The target was a DUF4440 domain-containing protein from Thermosporothrix.

Target sequence: MENVATIDEQAIRSLYQQLIDAWNNGDGQAYGAVFTEDASYVDVTGTNTQGRHAISASHQHMFQTFLKGSQLVATITSIRFLRPDVALLHVLGNTLLPGQTELAPDRATMETAIAVKEQGKWLFAALQNTRIMQMPPRQ

Starting nanobody, numbered sequentially along the chain: QVQLVESGGGLVQPRGSLRLSCAASGFDVEYALMSWYRQAPGKEREMVSTIMGRGGSTNYSDSVKGRFTISRDNAKNTVYLHMNSLKPEDTAVYYCNAITPIGNPWGQGTQVTVSS

Predicted starting complex, target first:
């Protein structure tokens, strides 16, 4: 039992690393591949991109345009198994844009993700990304 | 670098109309939550209107519903606030804001003054 939980936790951490690698390689197809076919992706704008193919396409567009050359910097802060085949993650994320040496607080996010095990393989079924809000400067 | 520049403010008579523009650079407005806020002298900045990315769902504060319309032109990478039936209480500096994958910029603001 302990070895099974360790194996599943390692698989989930590896799955998230694949997401990071896809972002850092600008590969929208690889990015979408970590999601289930019918996954829901809610970004920091509140837009729900529904389904693996739409997640791939939207990220490929961004990687070819205003996310080009960006690096995703992310830390899983918790993994909790709701069921043996369902896990809840929290991830602290940020981006490093080309030419920058420091992470900007106004790009920081807290992400909630649901991973599911399908036929022995972990995939993300849902992801919601929350921008950690910075108050506007006082005028 | 992400940037927003507002324009279109000015002095207008009550019941008049104005169109504010918010030109974005460094990201696509289609991939952002774009918002208008306003701040009157001595008051806190308040939300006026929002438009969500891609799907284009809009939201309005109660004080402007039916009078203001937010819209987006993806080709010009610009968001508009169409203000009709203006009232003296609409007098404020209007700010554009974006929530984007790469930052949450604010514009410098544009003054709208509705004469009483």
């Amino acid at each position: 039992m302990e070895n099974v939980a360790t194996i599943d936790e390692q698989a989930i951490r590896s799955l998230y690393q694949q997401l990071i690698d896809a972002w850092n390689n600008g590969d929208g197809q690889a990015y979408g591949a970590v999601f289930t076919e019918d996954a829901s992706y809610v970004d920091v704008t509140g837009t729900n991109t529904q389904g693996r193919h739409a997640i791939s396409a939207s990220h490929q567009h961004m990687f070819q345009t205003f996310l080009k050359g960006s690096q995703l910097v992310a830390t899983i802060t918790s993994i909790r198994f709701l069921r043996p085949d369902v896990a809840l993650l929290h991830v602290l994320g940020n981006t490093l844009l080309p030419g920058q040496t420091e992470l900007a607080p106004d790009r920081a996010t807290m992400e909630t993700a649901i991973a599911v095990k399908e036929q022995g393989k972990w995939l993300f079924a849902a992801l919601q990304n929350t921008r950690i809000m910075q108050m506007p400067p006082r005028q | 670098q992400v940037q927003l520049v507002e324009s279109g403010g000015g002095l207008v008579q009550p019941r008049g109309s104005l169109r504010l523009s918010c030109a974005a650079s460094g990201f696509d407005v289609e991939y952002a939550l774009m918002s208008w806020y306003r701040q009157a002298p001595g008051k806190e900045r308040e939300m006026v209107s929002t438009i969500m990315g891609r799907g284009g769902s809009t939201n309005y504060s109660d004080s402007v519903k039916g009078r203001f319309t937010i819209s987006r032109d993806n080709a010009k990478n610009t968001v508009y606030l169409h203000m009709n039936s203006l009232k003296p209480e609409d007098t404020a500096v209007y700010y554009c804001n974006a929530i984007t994958p790469i930052g949450n910029p604010w514009g410098q603001g544009t003054q709208v003054t509705v004469s009483s």

All structures and outcomes here were computed rather than measured, with each change judged by how a predictive model rated the interface.

The first trial put glycine in place of the binder's Tyr31, a CDR1 residue that lay against the target's Ser58, His61, Met62 and Phe66. Predicted binding was essentially unchanged. Gly31 only grazed the target's Thr45, and the nanobody shifted: its Phe27 and Asp28 lost their contacts, while its framework Arg45 reached the target's Pro136 and its Ile99 reached the target's Arg131. These new contacts may have offset the missing ring. The starting sequence remained the best design so far.

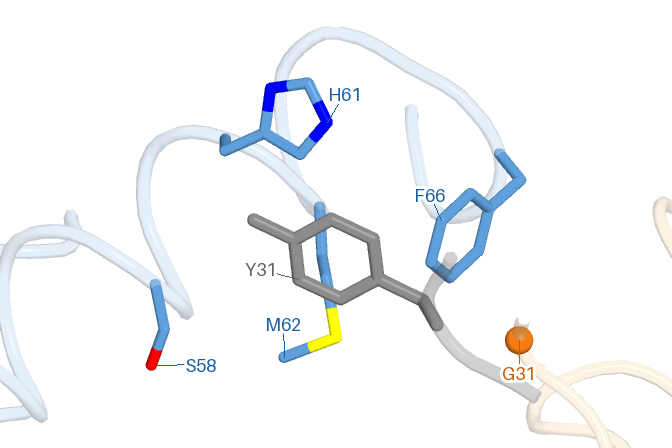
Glycine in place of Tyr31 near the target's Ser58, His61, Met62 and Phe66, with the old side chain gray, the new one orange and target residues blue. The close-ups each come from a single predicted structure, whose polar contacts are dashed; some don't hold up in repeat predictions, and the text doesn't count them.

The second trial combined two CDR1 swaps, asparagine in place of Asp28 and lysine in place of Ala32. The aspartate had hydrogen-bonded to the target's His61 and rested on Phe66, while the alanine had only brushed Thr45. The calculation strongly disfavored the pair, and the nanobody could no longer be placed reliably. A long, charged lysine may have been hard to accommodate, but the swaps could not be separated. Neither was kept.

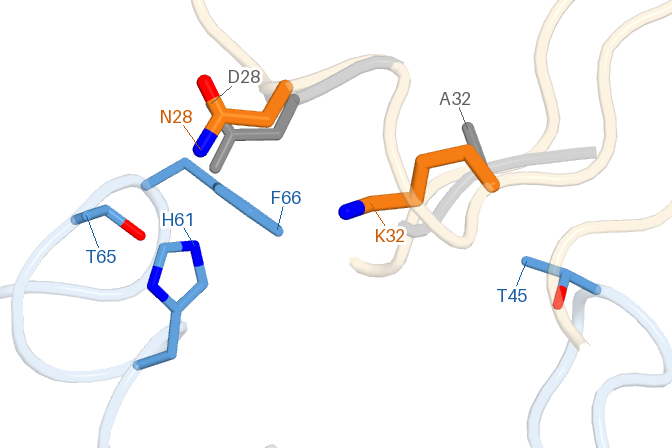
Asparagine in place of Asp28 and lysine in place of Ala32, laid onto the earlier design's pose beside the target's Thr45, His61, Thr65 and Phe66.

Next came arginine in place of the binder's Leu33, which sat against the target's Thr45. The modelled interface neither improved nor deteriorated, and leucine stayed. Arg33 touched the same threonine, although the binder's Ile99 lost contact with the target's Val44. The hydrocarbon stem of arginine could probably stand in for leucine here.

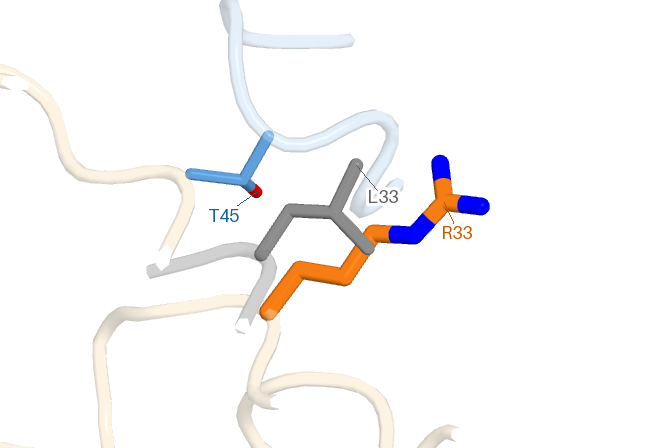
Arginine in place of Leu33 beside the target's Thr45.

The fourth trial placed proline at binder position 28, removing the aspartate that engaged the target's His61 and Phe66. The calculation showed no real preference, so the swap was not adopted. Pro28 still leaned on Phe66 but made no hydrogen bond to His61, and the binder's Phe27 came away from Phe66. That hydrogen bond therefore appeared dispensable.

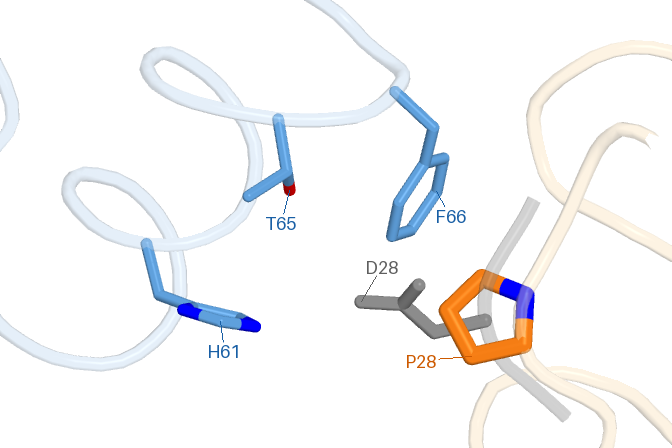
Proline in place of Asp28 near the target's His61, Thr65 and Phe66.

Threonine in place of the same Asp28 offered the target's His61 and Phe66 a small, neutral hydroxyl side chain. This variant was predicted to bind more weakly and was set aside. Its position on the target was uncertain, so contacts could not explain the result. Since proline had been tolerated, losing the negative charge was unlikely to be the whole cause.

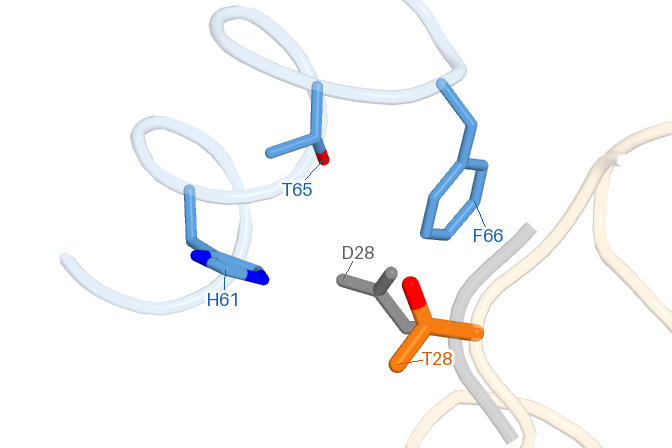
Threonine in place of Asp28 near the target's His61, Thr65 and Phe66.

The sixth trial moved to CDR3, with tyrosine in place of Pro101. The proline had touched the target's Phe66 and hydrogen-bonded through its backbone to Arg131. The modelled interface improved, making this the best design so far. Tyr101 traded those contacts for packing against the target's Trp23, Asp43, Met62 and Leu67, plus a hydrogen bond to Asp43, while the binder's Ile99 left the target's Val44. Tyrosine probably suited this pocket because it offered both a broad ring for the hydrophobic lining and a polar group for the aspartate.

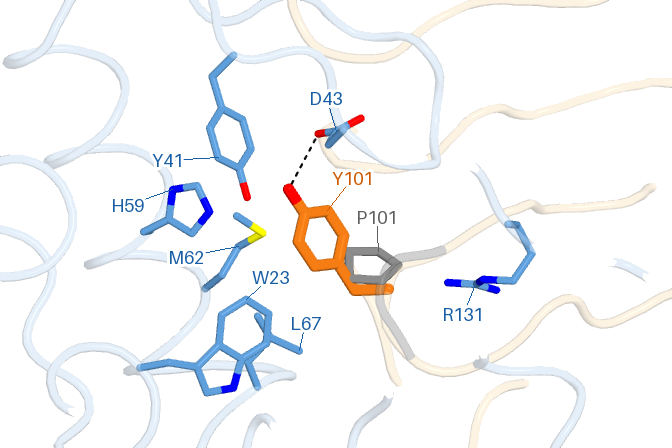
Tyrosine in place of Pro101 among the target's Trp23, Tyr41, Asp43, His59, Met62, Leu67 and Arg131.

With Tyr101 retained, glutamine was tried in place of the binder's Ala32, which made only glancing contact with the target's Thr45. The result was a predicted loss, and alanine stayed. Gln32 did no more than skim Thr45 itself. The binder's Asp28 lost the target's His61 and Phe66, and its Tyr31 lost Ser58, although its Arg45 and Ile99 gained contacts. Together with the earlier lysine variant, this suggested that position 32 had little room for a long side chain.

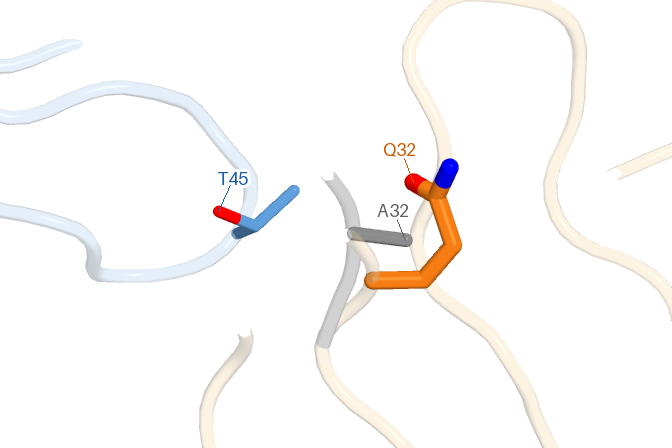
Glutamine in place of Ala32 beside the target's Thr45.

In CDR2, the eighth trial put tyrosine in place of Met52, which lay over the target's Gly46. The modelled interaction got weaker, and the swap was dropped. Tyr52 lost the glycine contact and only brushed the target's Thr45. Glycine leaves the backbone of a strand exposed, and a bulky, rigid ring may have fitted that surface poorly.

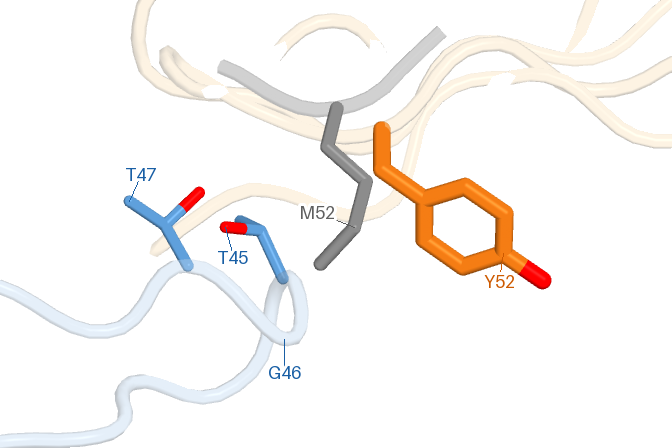
Tyrosine in place of Met52 beside the target's Thr45, Gly46 and Thr47.

Glutamine then took the place of the binder's Phe27, a CDR1 residue that rested on the target's Phe66. The variant was predicted to bind more tightly and became the best design so far. Gln27 hardly reached Phe66, and the binder's Asp28 and Tyr31 lost the same contacts as in the Gln32 trial. Meanwhile, the binder's Arg45 settled against the target's Met135 and Pro136, and its Ile99 regained Val44. Removing the ring may have let the nanobody seat better, but a similar rearrangement had accompanied a predicted loss with Gln32, so the contacts did not fully explain the gain.

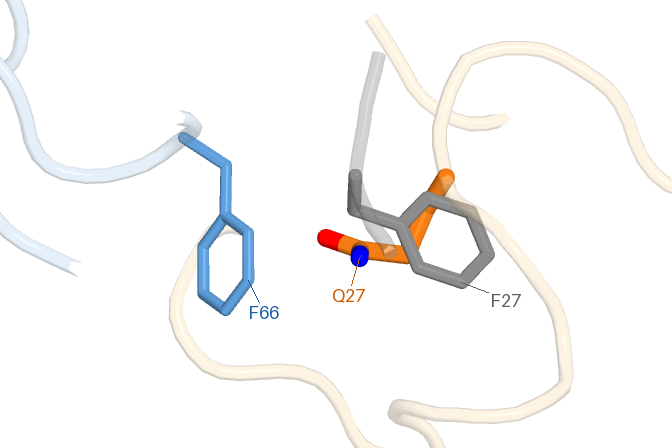
Glutamine in place of Phe27 beside the target's Phe66.

The tenth trial paired valine in place of Leu33 with histidine in place of Tyr101. The leucine had touched the target's Thr45, while the tyrosine by now contacted Trp23, Asp43, Val44, Met62, Phe66 and Leu67. The modelled interface deteriorated, and neither swap was carried forward. Val33 still met Thr45. His101 kept the hydrogen bond to Asp43 and added a backbone bond to Arg131, but no longer reached Trp23, Val44 or Leu67. The binder's Tyr31 and Met52 also lost contacts, while its Tyr37 gained the target's Met133. A less completely filled pocket was a plausible cause, though valine may have contributed.

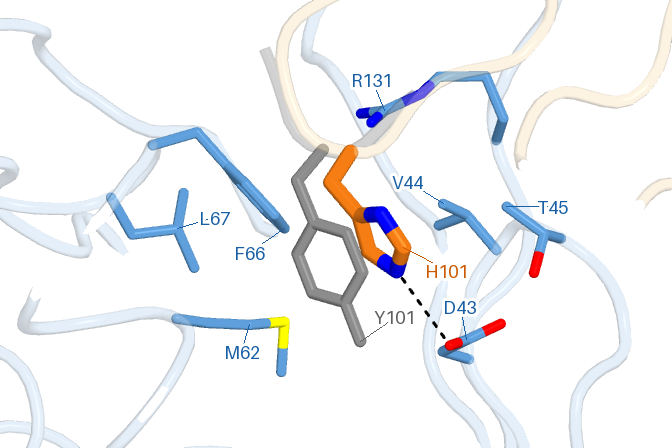
Histidine in place of Tyr101 among the target's Asp43, Val44, Thr45, Met62, Phe66, Leu67 and Arg131.

Leucine was next tried in place of Gly103, a CDR3 residue at the fringe of the target's Asp106, Arg107 and Arg131. A large predicted loss followed, with no dependable placement of the nanobody, and glycine was retained. The loop may have needed glycine's backbone freedom, or there may have been no space for a branched hydrophobic group among those charged residues.

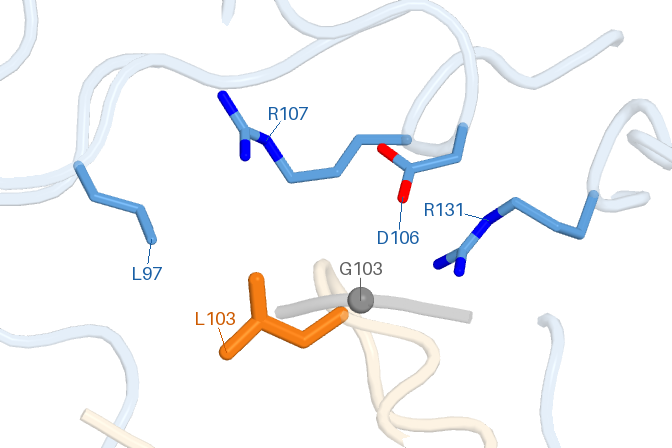
Leucine in place of Gly103 near the target's Leu97, Asp106, Arg107 and Arg131.

The twelfth trial introduced arginine in place of the binder's Ile99, which nestled against the target's Val44, Arg131 and Met133. The modelled interaction got much weaker, and the swap was rejected. No trustworthy pose emerged, but the chemistry suggested a reason: a positive charge had been brought into a largely hydrophobic contact, right beside the target's own arginine.

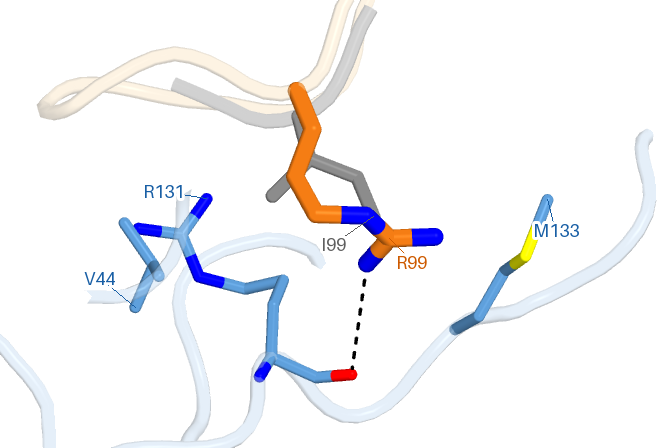
Arginine in place of Ile99 near the target's Val44, Arg131 and Met133.

Glutamine in place of Met52 was then combined with leucine in place of Tyr101, altering the binder residues that covered the target's Gly46 and filled the pocket around Asp43. This design was predicted to bind far more weakly and was discarded. Gln52 scarcely met Gly46. Leu101 touched Asp43, Thr45 and Phe66, but lacked the hydrogen bond and fell short of Trp23, Val44, Met62 and Leu67. The binder's Tyr31 also lost Phe66, and its Asn104 lost a backbone bond to the target's Asp106. Hydrophobicity alone seemed insufficient at position 101, although the glutamine could have shared the blame.

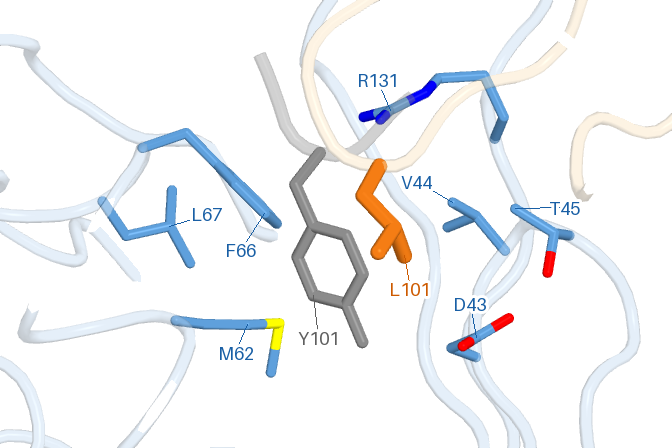
Leucine in place of Tyr101 among the target's Asp43, Val44, Thr45, Met62, Phe66, Leu67 and Arg131.

The fourteenth trial put arginine in place of Tyr101 and glutamate in place of Ile102. The tyrosine had occupied the Asp43 pocket, and the isoleucine had rested on the target's Leu97. The pair was heavily disfavored by the calculation and went no further. The binding arrangement became uncertain. Arginine could in principle have paired with Asp43, but burying charges against mostly nonpolar surfaces was probably too costly, and either swap could have been responsible.

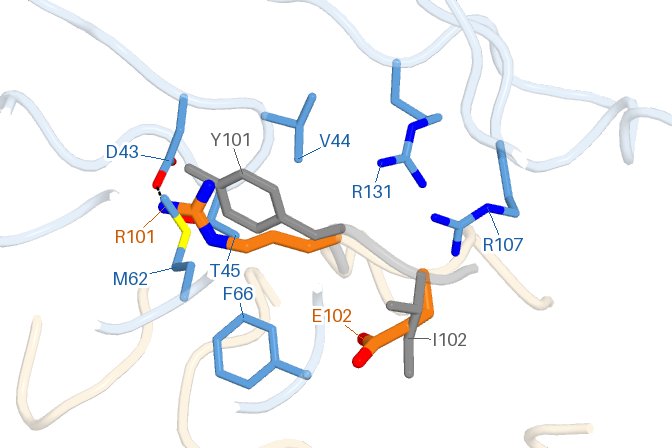
Arginine in place of Tyr101 and glutamate in place of Ile102 near the target's Asp43, Val44, Thr45, Met62, Phe66, Arg107 and Arg131.

Back in CDR1, leucine in place of Gln27 was tried with tyrosine in place of Leu33. The old residues had grazed the target's Phe66 and leaned on its Thr45, respectively. The modelled interface deteriorated sharply, leaving the best design so far unchanged. Leu27 found no consistent partner, while Tyr33 kept the Thr45 contact and the binder's Tyr101 also reached that threonine. These modest differences did not account for so large a predicted loss.

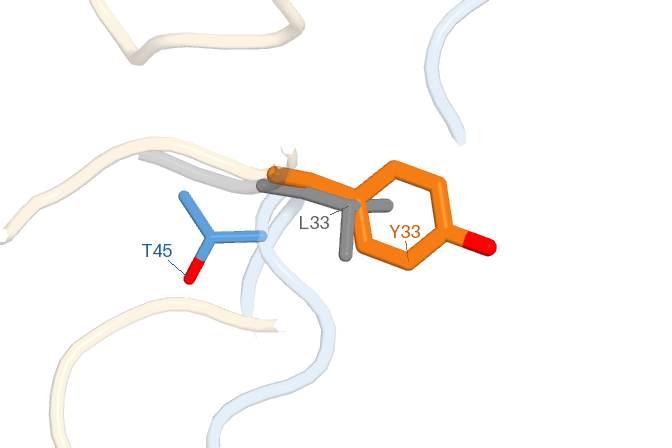
Tyrosine in place of Leu33 beside the target's Thr45.

The sixteenth trial brought asparagine in place of Met52 and threonine in place of Asn104. The methionine had covered the target's Gly46. The asparagine had lain against Asp106 and Arg131, bonding to Asp106 through its backbone. The outcome was a predicted gain, and both swaps were kept. Thr104 preserved that bond and added hydrogen bonds to the backbone of Asp106 and to Arg131. Asn52 stayed on Gly46, while the neighboring Gly53 formed a backbone-to-backbone hydrogen bond with the target's Thr45 and Arg54 bonded through its backbone to the target's Thr47. The binder's Gln27 also settled onto Phe66. Compact polar side chains may have let both loops approach more closely, but neither swap could be credited alone.

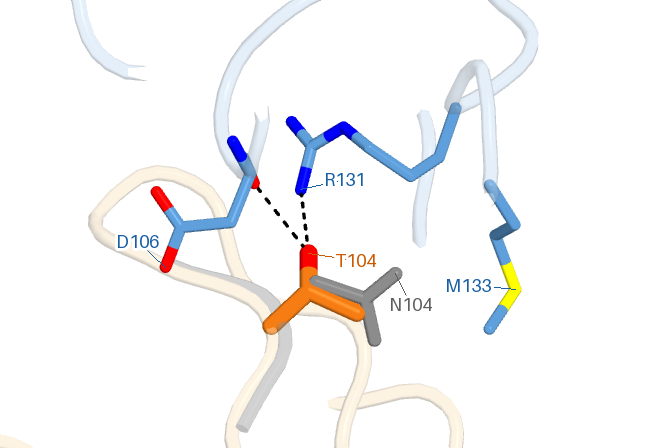
Threonine in place of Asn104 beside the target's Asp106, Arg131 and Met133.

This design, carrying Gln27, Asn52, Tyr101 and Thr104, was the best overall. It had a confidently modelled interface and was predicted to bind much more tightly than the starting nanobody.

Final sequence: QVQLVESGGGLVQPRGSLRLSCAASGQDVEYALMSWYRQAPGKEREMVSTINGRGGSTNYSDSVKGRFTISRDNAKNTVYLHMNSLKPEDTAVYYCNAITYIGTPWGQGTQVTVSS

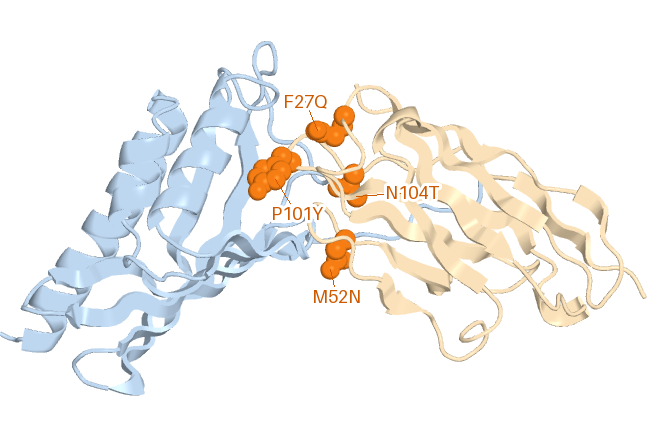
The whole final complex, with the target pale blue, the binder pale orange and the side chains that differ from the start shown as orange spheres.

Against this target, the predictions favored an interface centered on CDR3. Binder position 101 did best with tyrosine, whose ring filled the pocket lined by the target's Trp23, Met62, Phe66 and Leu67 while the residue hydrogen-bonded to Asp43. Around it, the favored design had hydrophobic isoleucines at 99 and 102, facing the target's Val44, Met133 and Leu97, glycine at 103, and a small polar threonine at 104 engaging Asp106 and Arg131. In CDR2, asparagine at 52 accompanied backbone bonding to the target's Thr45 and Thr47, while the framework's Tyr37, Arg45 and Trp106 covered the target's Met135 or Pro136. CDR1 preferred glutamine to phenylalanine at 27 and a small residue at 32, and tolerated some change at 28, 31 and 33.

The calculations argued against arginine at binder position 99, threonine at 28, and extra bulk at 32, 52 or 103. Designs that replaced Tyr101, including one with charges at both 101 and 102, were also disfavored, though that evidence came only from paired swaps.